# Nanobody variants against an AcrR family regulator

The starting design is a nanobody (VHH) that sits against its target, an AcrR family transcriptional regulator from Pseudomonadota, using all three CDR loops and part of its framework. Every structure and binding outcome here comes from computation, not experiment.

Target sequence: MKPRKTPRQARSAATVAAIFEAAIQVLLTDGYHGLTTTRVAARAGVSVGTMYQYFPHRHALLYAVLEDYLEEVIKALQDASDAFSGKPVAQMAEGLSRAYLDAKLRGMPGTRALYVVATELETAPLVDDIVRRAEHIIFRALATVSDATFDDLHKVTYALRVLMVGTVRAVLEGDASPASVATLRSELPLMCKAYLVGASRPRS

Starting design: EVQLVESGGGLVQPGRSLTLSCAASGFTLRGYYVGWYRQAPGKQRELVAAISSGYTDYADSVKGRFTISRDNAKNSIYLQMNSLRPEDTALYYCAALRASEGAFYWGQGTQVTVSS

The predicted pose of the binder on its target:
Amino acid sequence: MKPRKTPRQARSAATVAAIFEAAIQVLLTDGYHGLTTTRVAARAGVSVGTMYQYFPHRHALLYAVLEDYLEEVIKALQDASDAFSGKPVAQMAEGLSRAYLDAKLRGMPGTRALYVVATELETAPLVDDIVRRAEHIIFRALATVSDATFDDLHKVTYALRVLMVGTVRAVLEGDASPASVATLRSELPLMCKAYLVGASRPRS
Amino acid sequence: EVQLVESGGGLVQPGRSLTLSCAASGFTLRGYYVGWYRQAPGKQRELVAAISSGYTDYADSVKGRFTISRDNAKNSIYLQMNSLRPEDTALYYCAALRASEGAFYWGQGTQVTVSS
């Protein structure tokens, strides 16, 4: 029998969710250097003592927020890989790129704040792990496409990840205007499709 | 079913060592913020050590004595406790958190008692 959350576990989960949302709001209002655990606790509606029961200092909190967000992006990529497994390369390109972009946009404007967190914290081990896992997902997804093969699938995987990540970051870390985002929504899938088709060999 | 199961607690003399284990079943620990918490009699629960990808953190009272580690292949985390002191006596809990999924799981706890 799968256990339901106990009342204590449900309260803890709700409390942490409130803390994470508050951390994003404090980042947006006060910036990376202005975030304190006191400000986050106040915004979340919890005591400082309650805050410290979960996160002893801002570094631990911000690292946890960033990791939780990046795991959502990984989940989105995995779900797209599963949904488009065995489909033509053009559909896989659109599936992966739209899933990535949608995950990033769902988090806006918090996504911009988290780019700063990723730059300011020593997050290289976390980011390296996420990149490796993302490339593994993309590699396996591209290996399943029905109408194409790739001479150097590792190179294509690297290039596609860099294309998606770099293009989205440039727009969202920049002005992120409605016009820029709309352009990204239409052009990113096209760019990924054109690259993958051009990098592939047709399957008979 | 979702479970976290702690083991390795017991009675030990001051200065000795003990290893706690926490095994997860029904879900994969990778991608969770995971840690050891403890609650001494009359005190609030406190974080002892936490681990995520490439990040570890420790309470000041245990730095240099305790080491947290993760084995993703065994879906487990560990707490190596060296140079144990009477003030380390507590019920130790394993916990796993993923706020985006509304998930915060606790184990039942394992008792560590440090006394002569």

Numbering is sequential along each chain and follows no antibody scheme. In CDR1, binder R30 forms a salt bridge with target D129, and Y33 rests on target F55 and A64. CDR2 lies along target H59, A60, Y63 and E67. CDR3 runs from an acidic patch at target D68, E71 and E72 to a largely nonpolar one around target V16. This is the first working design, and each variant is made from and compared with the working design of the moment.

1. F to H at position 104 is predicted to destabilize the complex. This CDR3 phenylalanine lies against target S12, A13, V16 and Y54, and with histidine the binder has no reliable placement. A smaller, more polar ring probably suits that surface poorly.

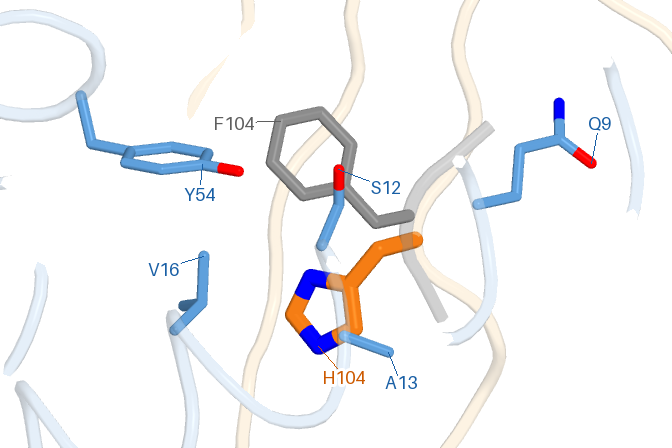
F to H at position 104, with the old side chain in gray, the new one in orange, and target S12, A13, V16 and Y54 in blue. In every panel, a dashed line is a polar contact in that particular model; a bond that most other predictions lack is treated as absent in the text.

2. S to Y at both positions 52 and 53 is disfavored by the calculation. In CDR2, S52 hydrogen-bonds to target E67, while S53 bonds to target Y63, E67 and D129 and touches L126. The variant's pose is uncertain, but two large rings may not fit where the loop runs so close to the target.

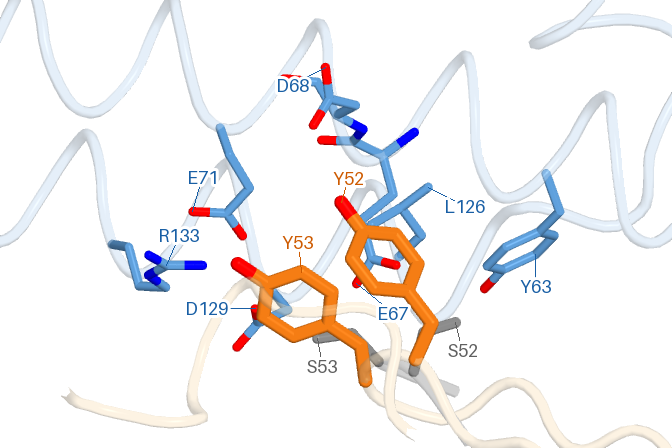
S to Y at positions 52 and 53, laid onto the working design's pose, near target Y63, E67, L126 and D129.

3. With R to S at position 30, Y to F at position 55 and E to N at position 101, the modelled interaction gets weaker. The changes remove the charge that pairs with target D129 and the hydroxyl of binder Y55, a residue that hydrogen-bonds to target H59 and the A60 backbone. Binder E101 only grazes target K75. No dependable pose emerges, and the three effects cannot be separated.

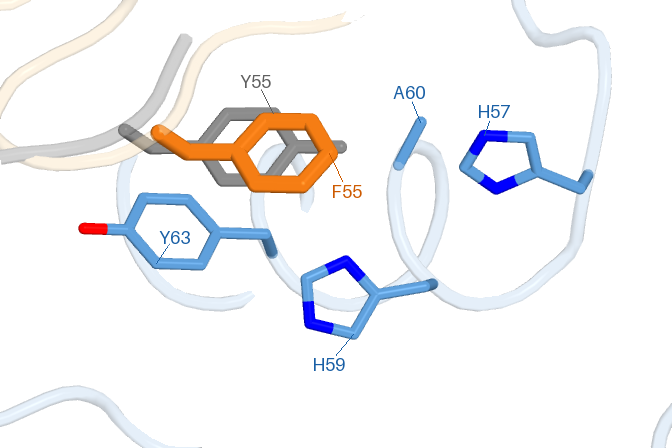
Y to F at position 55, beside target H57, H59, A60 and Y63.

4. L to W at position 97, F to R at position 104 and Y to K at position 105 are together predicted to be deleterious. In CDR3, L97 and F104 share the surface around target V16, and Y105 leans on target K5. The variant cannot be placed with confidence. Crowding, a charge on a nonpolar patch and repulsion between lysines are all possible causes.

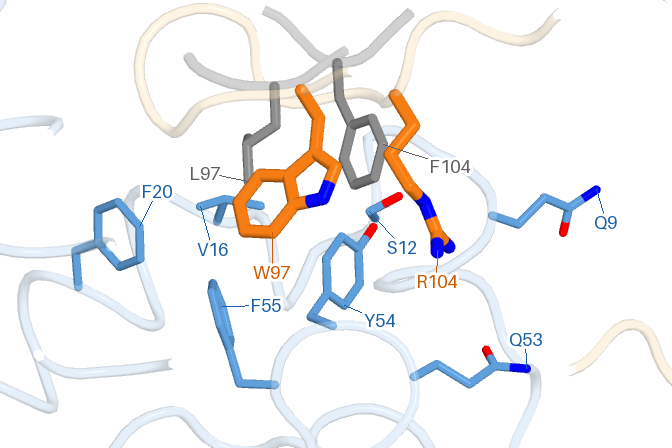
L to W at position 97 and F to R at position 104, near target S12, V16, F20, Y54 and F55.

5. The calculation disfavors S to M at position 53 combined with R to Y at position 98. Methionine replaces a small hydrogen-bonding side chain, and tyrosine replaces a CDR3 arginine that lies along target E71 and bonds to its backbone. The new contacts are unresolved, and either change could be responsible.

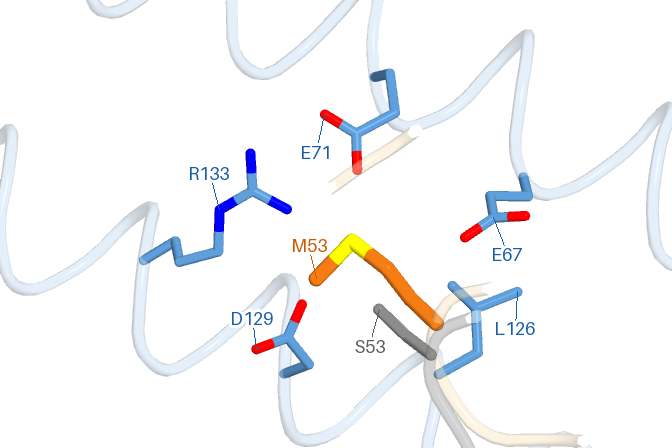
S to M at position 53, laid onto the working design's pose, near target E67, L126 and D129.

6. S to F at position 53, on its own, is predicted to destabilize the complex. Phenylalanine cannot make the serine's side-chain hydrogen bond to target D129, and the binder finds no convincing pose. The space between target E67, L126 and D129 may be too narrow for a ring.

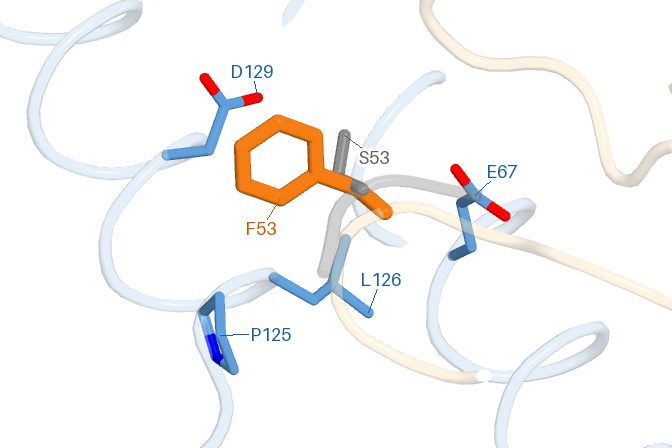
S to F at position 53, beside target E67, P125, L126 and D129.

7. S to W at position 53 is predicted to be deleterious. The serine's close contacts again give way to an uncertain pose, consistent with limited room at this site.

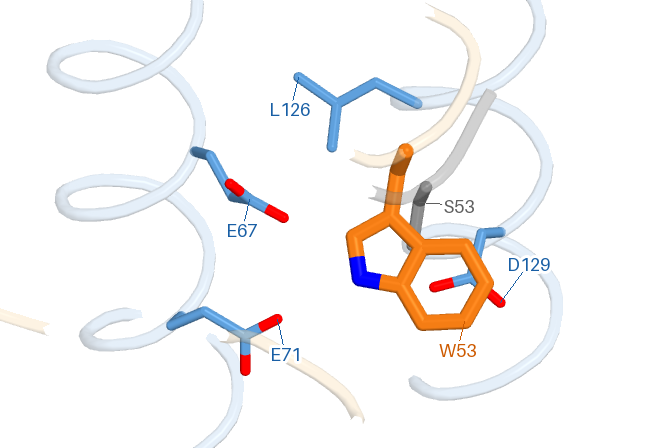
S to W at position 53, beside target E67, E71, L126 and D129.

8. S to G at position 53 is predicted to stabilize the complex, and this variant becomes the working design. Glycine keeps only the backbone hydrogen bond to target E67, so the serine's bond to D129 appears dispensable. Binder Y33 and Y37 gain hydrogen bonds to the backbone of target Y54 and Q53, respectively, while binder L97 leaves target F55 and binder W106 loses its bond to target Q9. A smaller, more flexible residue may let the nanobody settle differently.

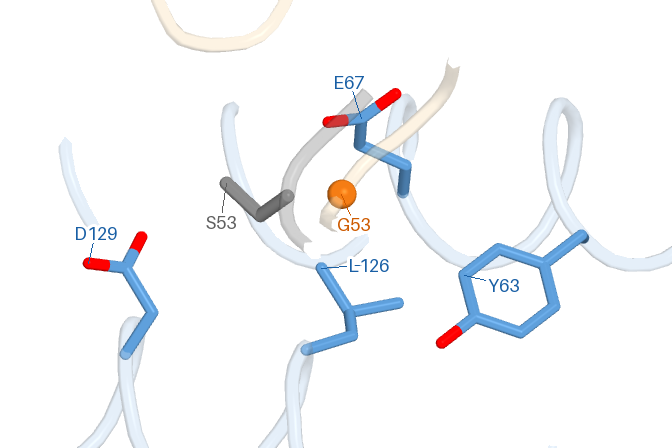
S to G at position 53, beside target Y63, E67, L126 and D129.

9. With E to L at position 101, the modelled interaction gets stronger, and the change is kept. The CDR3 glutamate makes a backbone hydrogen bond to target K2 but sits near the negative charge of target E72, which leucine merely brushes. Relief of that repulsion probably outweighs the lost contacts, which include the bond from binder R98 to target E71 and the packing of binder A99 against target V16.

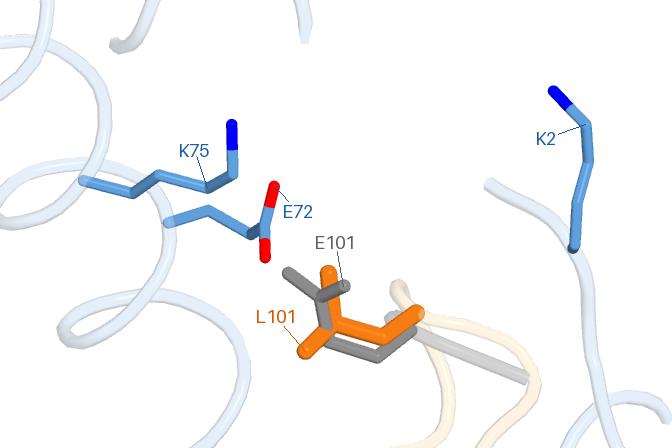
E to L at position 101, near target K2, E72 and K75.

10. L to S at position 97 is predicted to be about neutral, so the working design keeps leucine. Serine gives up most of the contact with target V16. Gains elsewhere may compensate: binder S52 meets target A64, and binder W106 touches target R8 and regains its backbone bond to Q9.

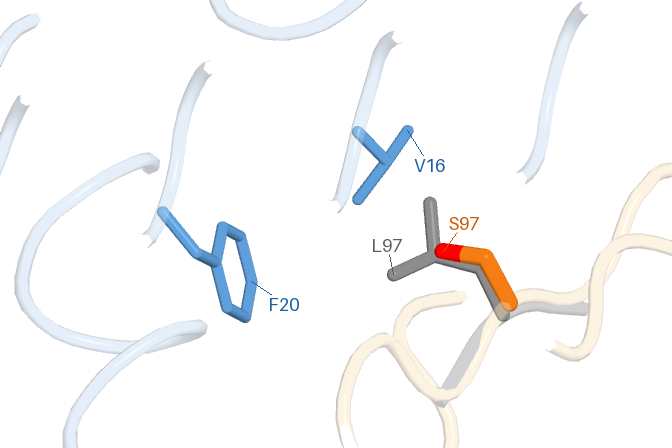
L to S at position 97, beside target V16 and F20.

11. R to Y at position 30, D to S at position 57 and F to L at position 104 are jointly disfavored by the calculation. Binder Y30 gains a hydrogen bond to target D129, but S57 lacks the aspartate's contacts with target H57. Binder L104 reaches target S12 and A13 without covering V16 and Y54. That reduced coverage is a plausible cost, though this variant does not isolate it.

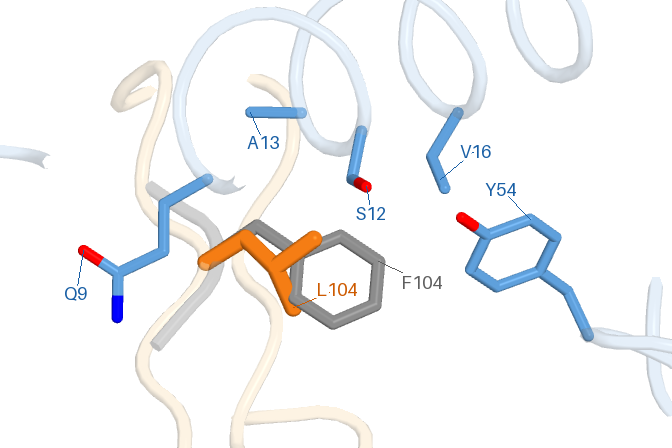
F to L at position 104, beside target S12, A13, V16 and Y54.

12. R to W at position 30, G to Y at position 53 and Y to N at position 55 are predicted to destabilize the complex severely. Before the changes, binder R30 rests on target R133, G53 bonds to target E67, and Y55 spreads over target H59, A60 and Y63. No trustworthy pose remains. Bulk at position 53 is a likely contributor, and the other changes may add to the cost.

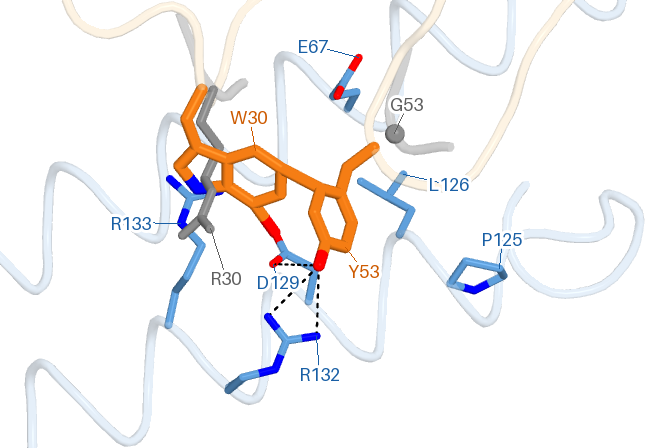
R to W at position 30 and G to Y at position 53, near target E67, L126, D129 and R133.

13. Y to V at position 33 makes the modelled interaction much weaker. The tyrosine lays its ring against target F55 and A64 and hydrogen-bonds to the backbone of target Y54. Valine is short and has no hydroxyl, which probably explains why the binder no longer has a well-defined placement.

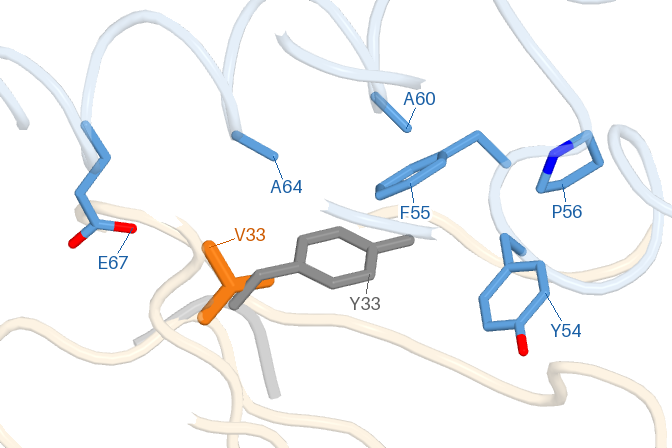
Y to V at position 33, near target Y54, F55 and A64.

14. T to P at position 56 with D to A at position 57 is predicted to be beneficial, and both changes are carried forward. The threonine has no lasting target contact, whereas the proline's backbone hydrogen-bonds to target H57. Alanine loses the aspartate's bond to that histidine but still touches target P56 and H57. Binder L47 gains a bond to target Q53 and binder S52 one to target A60, while binder S52 and G53 lose theirs to target E67. Proline may stiffen CDR2 in a useful shape, but neither change can be credited alone.

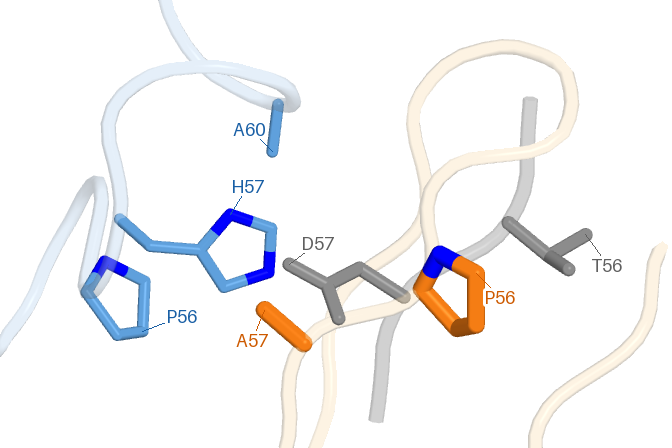
T to P at position 56 and D to A at position 57, beside target P56, H57 and A60.

15. Y to R at position 33 is strongly disfavored by the calculation. Arginine still touches target F55 but loses target A64 and the bond to the Y54 backbone. Binder S52 and G53 return to target E67, and the bonds that binder L47 and S52 gain in variant 14 disappear. Together with the valine result, this suggests that the site needs a flat ring with a polar tip, and that length alone is insufficient.

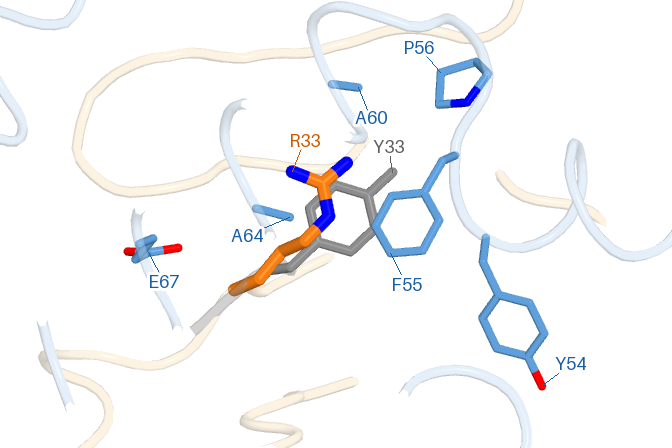
Y to R at position 33, near target Y54, F55, A64 and E67.

16. V to M at position 34, G to S at position 53 and L to S at position 97 are together predicted to stabilize the complex, and all enter the working design. The restored binder S53 hydrogen-bonds to target Y63 and E67, where glycine by now only skims Y63. Binder S97 hardly reaches target V16, and position 34 has no steady target contact with either residue. Binder R45 and W106 gain packing against target R8, while binder S52 leaves target A60. Since glycine is favored in variant 8, the value of serine at position 53 may depend on its neighbors, but the contacts do not single out a cause.

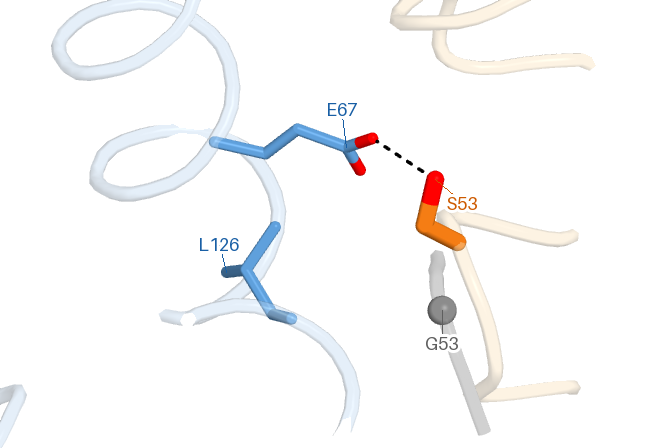
G to S at position 53, with the old binder laid onto the new pose, beside target E67 and L126.

17. Y to T at position 105 is predicted to be highly deleterious. The tyrosine makes only glancing contact with target Q9, yet the variant has no reliable pose. The contacts do not explain this, although the ring may help hold CDR3 in shape.

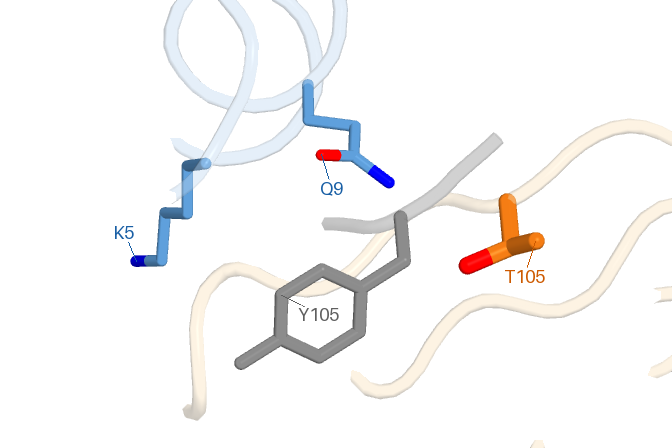
Y to T at position 105, near target K5 and Q9.

Variant 16 is the best design overall, with a confidently modelled interface and a predicted interaction far stronger than that of the start. It differs from the start by V to M at position 34, T to P at 56, D to A at 57, L to S at 97 and E to L at 101.

Final design: EVQLVESGGGLVQPGRSLTLSCAASGFTLRGYYMGWYRQAPGKQRELVAAISSGYPAYADSVKGRFTISRDNAKNSIYLQMNSLRPEDTALYYCAASRASLGAFYWGQGTQVTVSS

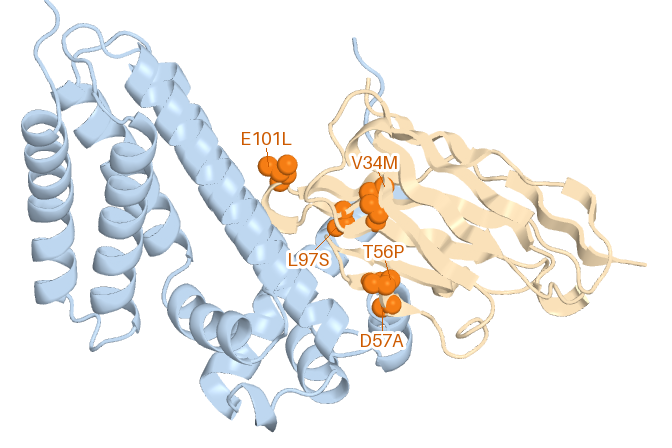
The final complex, with the target in pale blue, the binder in pale orange and the side chains that differ from the start as orange spheres.

Against this target, the predictions favor aromatic anchors: binder Y33 on target F55 and A64, with its bond to the Y54 backbone, and binder F104 across target S12, A13, V16 and Y54. They also favor keeping binder Y105 despite its slight contact. Binder Y55 covers target H59, A60 and Y63, although it is never changed alone.

In CDR2, the predictions favor glycine or serine at position 53, and proline with alanine at positions 56 and 57. In CDR3, the best model meets the target's acidic D68 and E72 with salt bridges from binder R98, supported by hydrogen bonds from binder A99 and S100 to D68. Leucine is preferred to glutamate at position 101, while position 97 accepts leucine or serine. The calculation disfavors bulk at position 53, negative charge beside target E72, and the tested replacements for the rings at binder positions 33, 104 and 105.